Client: How can a binder cover the hydrophobic side chains on a mostly helical surface while also satisfying the acids and bases around them? That is the problem at this site on the sulfurtransferase TusA from Litorivicinus lipolyticus.

The target is: MIIGMIDSEQGTKTLNTHGTWCPEPISLLSEAIDSMAPGQQIQLLCSDPAALRDVPKYCAALGHRLLQTDQDSDMNSCFLIQIK

The starting 64-residue minibinder is: SPHLYKFTIMGRREGDTWEVKAAVRDENGRRVSPELKADIIRRVVEAAAEEDDEFVYEDRIRIN

Folding the sequences together gives this model.
Amino acid sequence: MIIGMIDSEQGTKTLNTHGTWCPEPISLLSEAIDSMAPGQQIQLLCSDPAALRDVPKYCAALGHRLLQTDQDSDMNSCFLIQIK
Amino acid sequence: SPHLYKFTIMGRREGDTWEVKAAVRDENGRRVSPELKADIIRRVVEAAAEEDDEFVYEDRIRIN
């Protein structure tokens, strides 16, 4: 299992948090955001079902915009987040 | 010297109690000891407003 950040097209970063459980995906996202500028986008990959509730809550509380949520399986989810 | 820690704490009311999930990292992004994590969580949760059914707190705290 690989945890880390991968740059993708147009500066959108990908952060893979598979193999961790909330709040660890949120904490890793928070660390990645510290090095990002407003308007930049990050794709967050999660394998904890709790992320479907927790990621939207975190984004709303911190003012980041959740642009897209995809669910590949009961456990796997992907979130596209724009930093505010 | 004092150290600066970043915390992210998410809480949800469960009847008369709270479900709380927390992560704490040092200045280098590394996890802290379980004992220090518990201390920081206690300090932050004791300050939490009880009017909402949910909260998210993210900030930095300096411990001397």

Consultant: The binder lays three strands across that surface. All structures and outcomes here come from prediction, not from measured binding. Each round edits the best binder so far, the parent sequence.

Client: What happens with Thr8Ile, Met10Leu and Asp59Glu?

Consultant: On strand 1, Thr8 touches target Tyr58, and Met10 lies against target Ile26, Asp54, Lys57 and Tyr58. Asp59 has no steady partner. Computed binding is about level, so the parent sequence stays. Ile8 adds target Ile26 and Ser27, while Leu10 keeps only Ile26 and Asp54. The effects may offset one another.

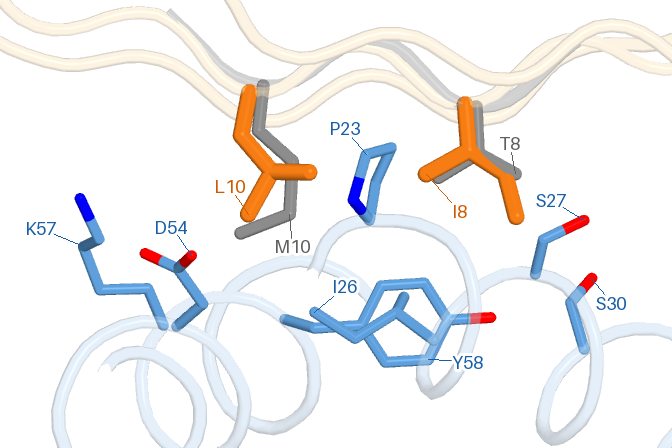
Met10Leu and Thr8Ile, with old side chains gray, new ones orange, and target residues including Ile26, Asp54 and Tyr58 blue. Only one of the repeated predictions is pictured each time, with dashes for its possible hydrogen bonds; the text goes by what most predictions agree on, which may be fewer bonds.

Client: And Lys6Glu, Met10Leu and Arg60Trp?

Consultant: Lys6, on strand 1 with Met10, hydrogen-bonds to target Ser30 and forms salt bridges with Glu31 and Asp34. Arg60, on strand 3, also pairs with target Asp34. The predicted loss is large. No reliable binding arrangement emerges, plausibly because an acidic patch loses two positive partners and faces a new negative charge.

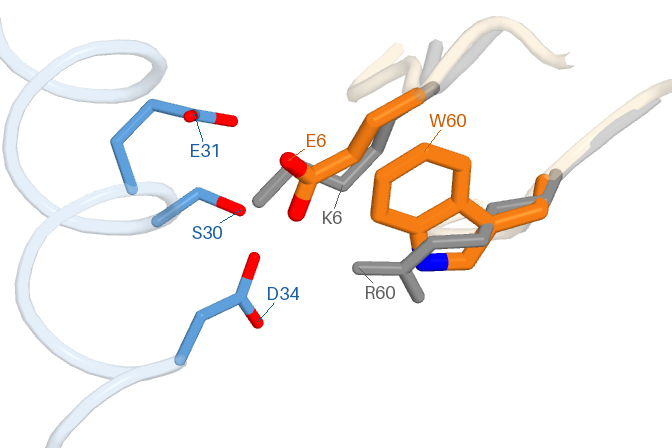
Lys6Glu and Arg60Trp, overlaid on the parent pose beside target Ser30, Glu31 and Asp34.

Client: What about Pro2Gly, Arg30Glu, Glu35Ala and Ala47Glu?

Consultant: The first two sit in loops and the others in the helix, all without steady target contact. Computed binding hardly moves, and the edits are dropped. The new residues find no partners either, which probably explains it.

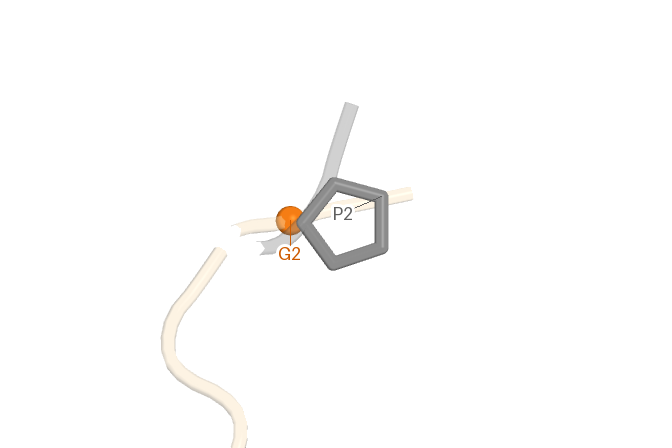
Pro2Gly, with no target residue near enough to draw.

Client: What does Val56Phe do alone?

Consultant: Val56, on strand 3, rests against target Lys57 and Ala61. The edit is expected to reduce affinity sharply. The binder's placement becomes uncertain, suggesting that a spot suited to valine cannot hold an aromatic ring.

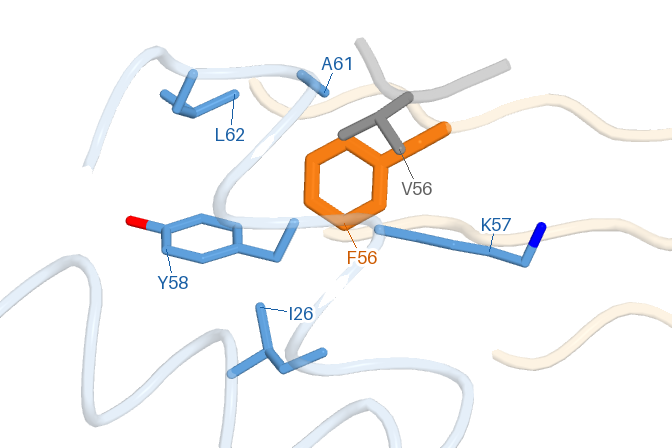
Val56Phe near target Lys57, Tyr58 and Ala61.

Client: And Ala23Asn?

Consultant: Ala23, on strand 2, just grazes target Pro23 and Ser27. Computed binding goes far down, with no dependable model of the complex. Alanine may let the strand approach closely, whereas asparagine needs more room and partners for its amide.

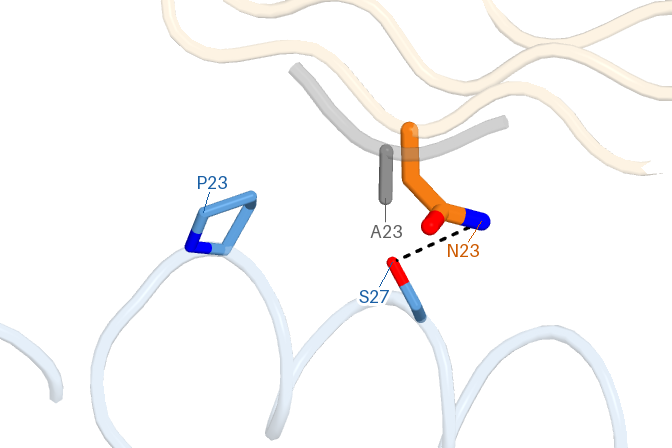
Ala23Asn beside target Pro23 and Ser27.

Client: How does Lys6Asn fare?

Consultant: Lys6 is the link to target Ser30, Glu31 and Asp34. This edit alone brings a large predicted loss and leaves the docking unresolved. Asparagine can hydrogen-bond, but probably lacks the reach and charge that these acids call for.

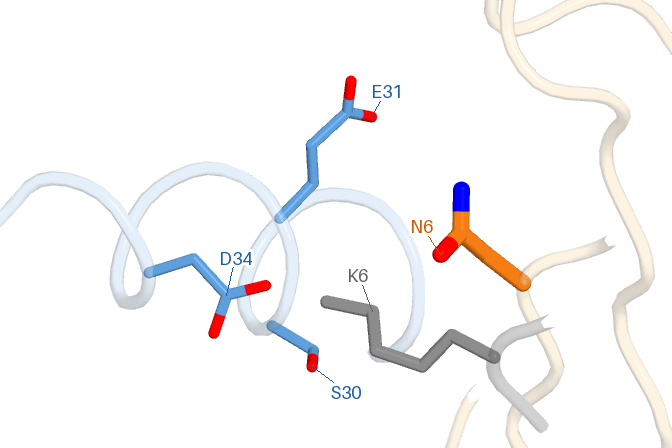
Lys6Asn facing target Ser30, Glu31 and Asp34.

Client: What about Met10Leu by itself?

Consultant: Met10 spans target Ile26, Asp54, Lys57 and Tyr58. Computed binding goes up, and Leu10 enters the parent sequence. It touches only target Ile26 and Asp54, while binder Val56 gains contact with target Tyr58. The less flexible leucine may cost less to hold in place. This also hints that its companions in the first round masked a benefit.

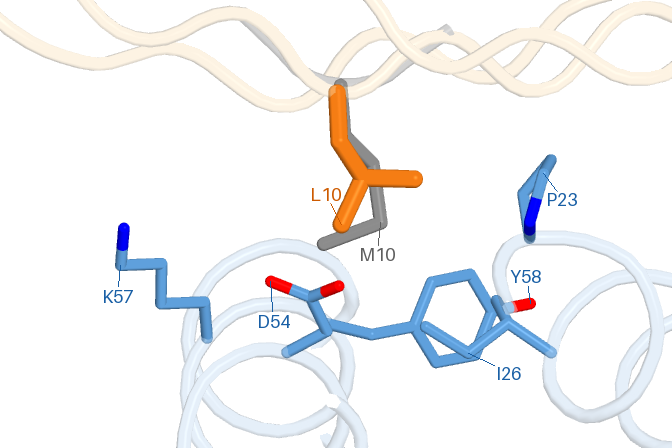
Met10Leu among target Ile26, Asp54, Lys57 and Tyr58.

Client: What follows from Lys21Phe, Ala22Tyr and Glu58Gln?

Consultant: On strand 2, Lys21 touches target Cys22 and Pro23 and pairs with Asp54, though it lies near the positive Arg53. Binder Ala22 brushes target Pro23. On strand 3, Glu58 hydrogen-bonds to target Ser30 and Tyr58 and touches Leu62. A large predicted loss follows, without a settled complex. Two new rings may crowd the target loop, though the removed charges could also matter.

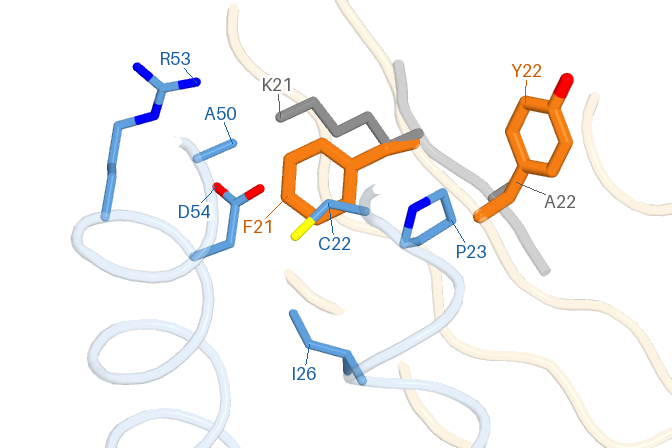
Lys21Phe and Ala22Tyr, overlaid on the parent pose near target Cys22, Pro23 and Asp54.

Client: And Leu10Phe, Ala23Gly, Arg25Ala and Glu54Asp?

Consultant: Leu10 meets target Ile26 and Asp54, and Ala23 skims target Pro23 and Ser27. Arg25, on strand 2, pairs with target Glu24, hydrogen-bonds to Ser27 and lies against Glu31. Binder Glu54 pairs with target Lys57. Computed binding drops steeply, and no placement is trustworthy. Stripping away the arginine's interactions is one plausible cause among the four edits.

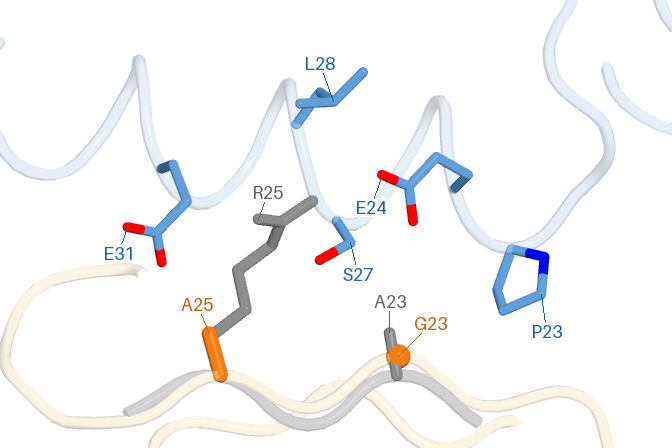
Arg25Ala and Ala23Gly, overlaid on the parent pose by target Pro23, Glu24, Ser27 and Glu31.

Client: How about Lys6Tyr, Glu54Trp and Arg60Lys?

Consultant: All three form salt bridges: Lys6 with target Glu31 and Asp34, Glu54 with target Lys57, and Arg60 with target Asp34. The set is expected to reduce affinity greatly. New contacts cannot be assigned, but neutral rings presumably substitute poorly for two of those charges.

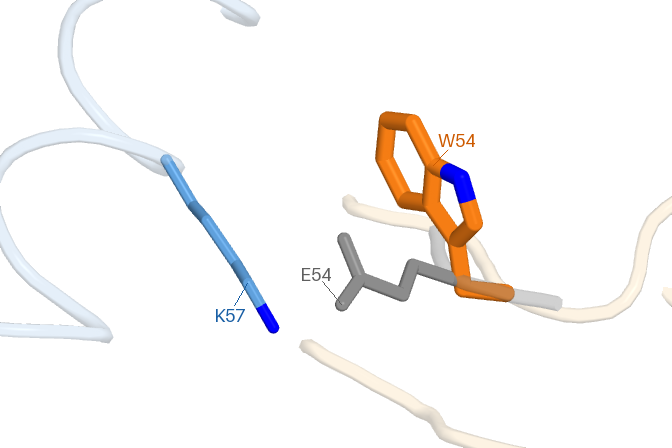
Glu54Trp, overlaid on the parent pose next to target Lys57.

Client: What of Lys21Val, Arg25Lys, Gly29His and Glu58Ala?

Consultant: Lys21 pairs with target Asp54, Arg25 with target Glu24, and Glu58 bonds to target Ser30 and Tyr58. Gly29, in a loop, lightly touches target Glu31. The predicted loss is severe, with no clear binding geometry. Shortening three polar side chains may break several links at once.

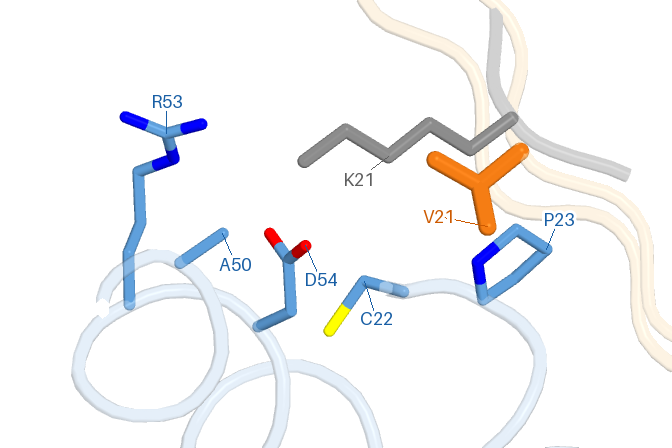
Lys21Val, overlaid on the parent pose near target Cys22, Pro23 and Asp54.

Client: And Thr8Ile, Thr17Ser and Glu35Ser?

Consultant: Thr8 touches target Tyr58, while Thr17 on strand 2 and Glu35 in the helix lack steady partners. This is a predicted gain, and all three join the parent sequence. Ile8 now rests on target Ile26 and Ser27, and the serines stay off the interface. Added hydrophobic packing is the likeliest reason, although Thr8Ile is not tested alone.

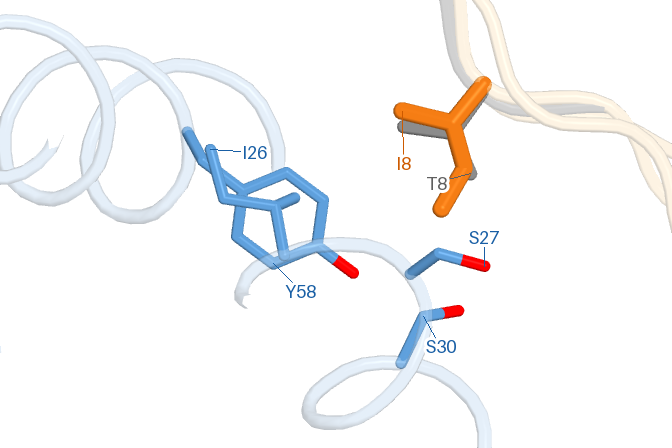
Thr8Ile among target Ile26, Ser27, Ser30 and Tyr58.

Client: What does Arg30Glu do on its own?

Consultant: This loop arginine has no regular contact with the target. Computed binding is essentially unchanged, so Arg30 stays. Glutamate finds no partner either, and although binder Leu10 loses touch with target Ile26, the charge here seems to matter little.

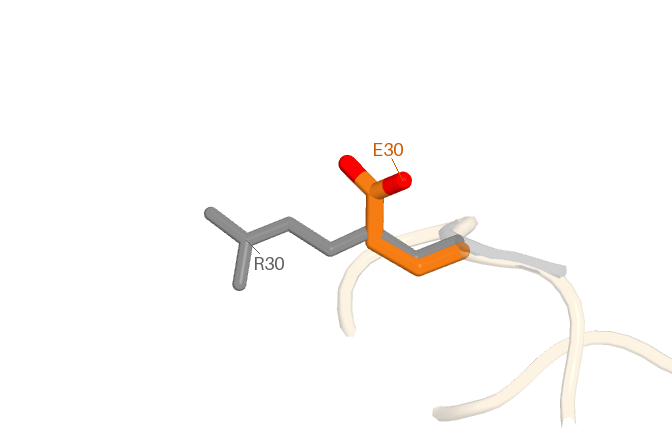
Arg30Glu, with no target residue within drawing range.

Client: And Asp59Phe?

Consultant: Asp59 lies on strand 3 without a steady target partner. Computed binding goes down. Phenylalanine has no partner either, but binder Arg25 trades target Glu24 and Ser27 for a salt bridge with Glu31. Binder Arg31 also loses target Glu24, and binder Glu27 nears the like-charged target Asp34. The effect appears to be indirect.

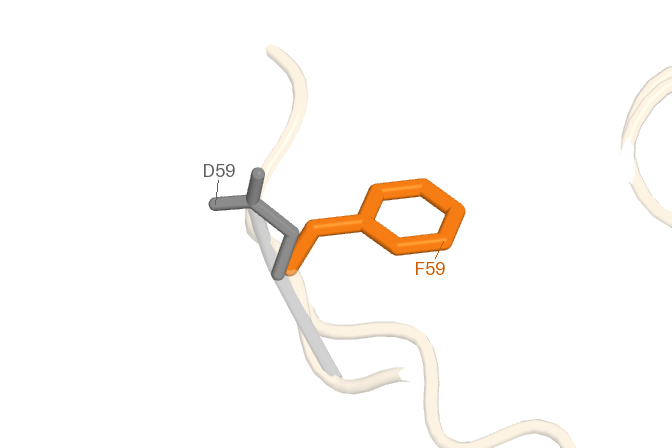
Asp59Phe, with no target residue close enough to show.

Client: What happens with Lys21Arg, Ser33Asp, Ala38Val and Ile40Glu?

Consultant: Lys21 touches target Cys22 and Pro23 and pairs with Asp54. The others, in a loop and the helix, make no steady contact. The set is expected to enhance affinity, and all four pass into the parent sequence. Arg21 keeps target Cys22 and Pro23 but lacks the salt bridge, the other three remain unengaged, and binder Leu10 loses target Ile26. These contacts do not explain the gain.

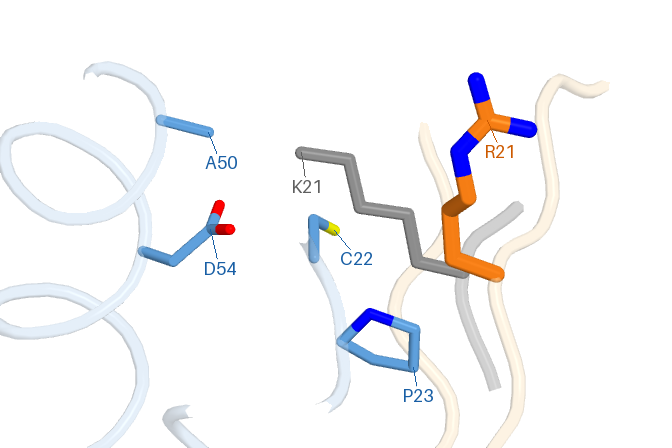
Lys21Arg beside target Cys22, Pro23 and Asp54.

Client: How about Leu10Met, Arg12Glu, Arg21Gln and Arg25Leu?

Consultant: Leu10 touches target Asp54, Arg12 on strand 1 sits near target Arg53, and Arg21 covers target Cys22 and Pro23. Arg25 engages target Glu24, Ser27 and Glu31. The result is a predicted loss. Glu12 gains a salt bridge to target Lys57 and Met10 packs more broadly, but Gln21 keeps only target Cys22, Leu25 makes no polar bonds, and binder Ile8 loses target Ile26. Those losses apparently outweigh the additions.

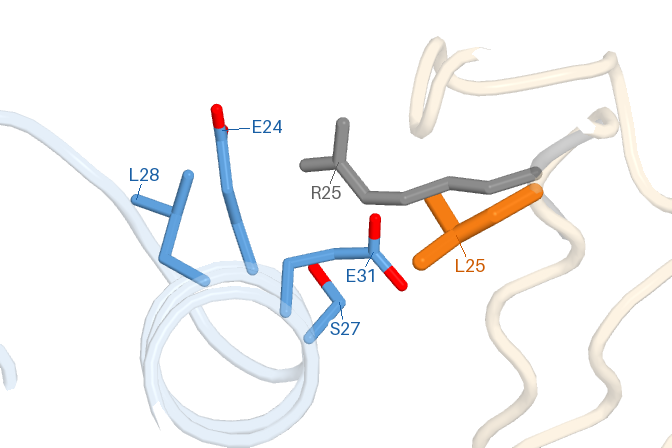
Arg25Leu facing target Glu24, Ser27 and Glu31.

Client: And Arg21His, Ala22Glu, Val56Lys and Glu58Leu?

Consultant: Arg21 and Ala22 lie at the target loop around Pro23. Val56 meets target Lys57, Tyr58 and Ala61, and Glu58 bonds to target Ser30 and Tyr58. Computed binding goes down sharply, leaving no credible arrangement. Lys56 may be repelled by target Lys57, and leucine cannot supply glutamate's hydrogen bonds.

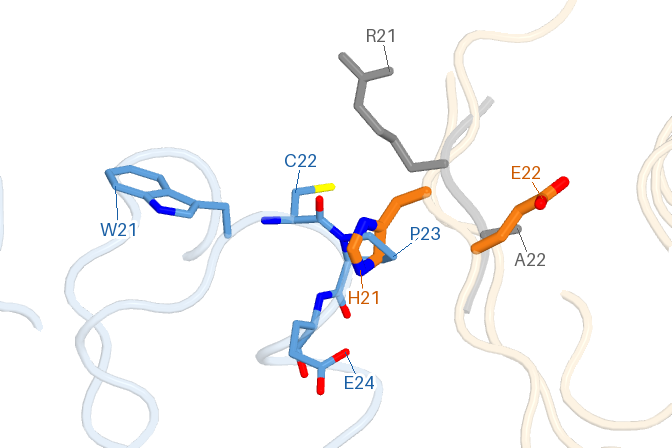
Arg21His and Ala22Glu, overlaid on the parent pose by target Trp21, Cys22, Pro23 and Glu24.

Client: What about Lys6Tyr, Leu10Pro, Arg25Ile and Gly29Ala?

Consultant: Lys6 pairs with target Glu31 and Asp34, and Arg25 with target Glu24. Leu10 touches target Asp54, and Gly29 grazes target Glu31. The predicted loss is large, and the binder has no well-defined position. Likely causes are the missing positive charges and a proline that could distort strand 1.

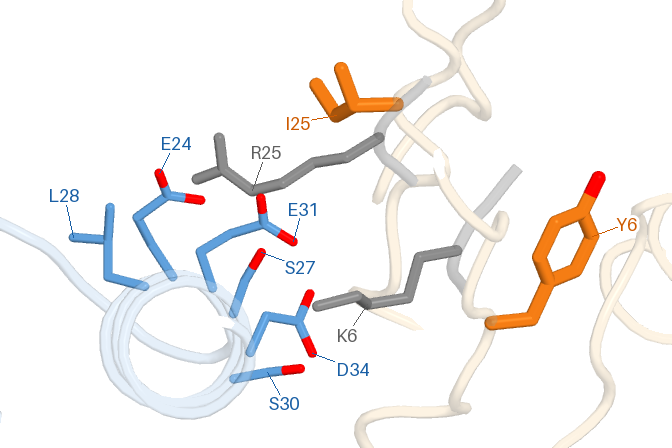
Arg25Ile and Lys6Tyr, overlaid on the parent pose near target Glu24, Ser27, Glu31 and Asp34.

Client: Which design comes out best overall?

Consultant: The one carrying Thr8Ile, Met10Leu, Thr17Ser, Lys21Arg, Ser33Asp, Glu35Ser, Ala38Val and Ile40Glu. Its computed binding is far above that of the start, and its interface is modelled with confidence.

Its sequence is: SPHLYKFIILGRREGDSWEVRAAVRDENGRRVDPSLKVDEIRRVVEAAAEEDDEFVYEDRIRIN

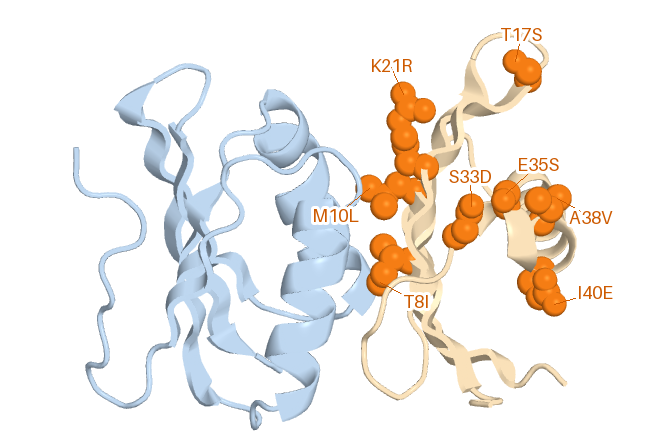
The final complex, with the target pale blue, the binder pale orange and side chains that differ from the start as orange spheres.

Client: So what does this target want from a binder?

Consultant: The predictions favor long, positive side chains facing target Glu24, Glu31 and Asp34. Binder Lys6 has the clearest support, and Arg25, Arg31 and Arg60 supply further salt bridges. Binder acids complete the polar network, with Glu54 pairing with target Lys57 and Glu58 bonding to target Ser30 and Tyr58.

Between these, the predictions favor modest nonpolar residues on the binder: Leu10, Ala23, Val56 and probably Ile8. Lysine or arginine at binder position 21 covers the target loop, though arginine's advantage is never isolated.

They argue against removing the charge of Lys6, putting a ring at binder position 56 or a larger polar residue at 23, and, from grouped edits only, replacing Arg25 or Glu58. Phenylalanine at binder position 59 is also best avoided, as it lowers computed binding without any steady contact of its own.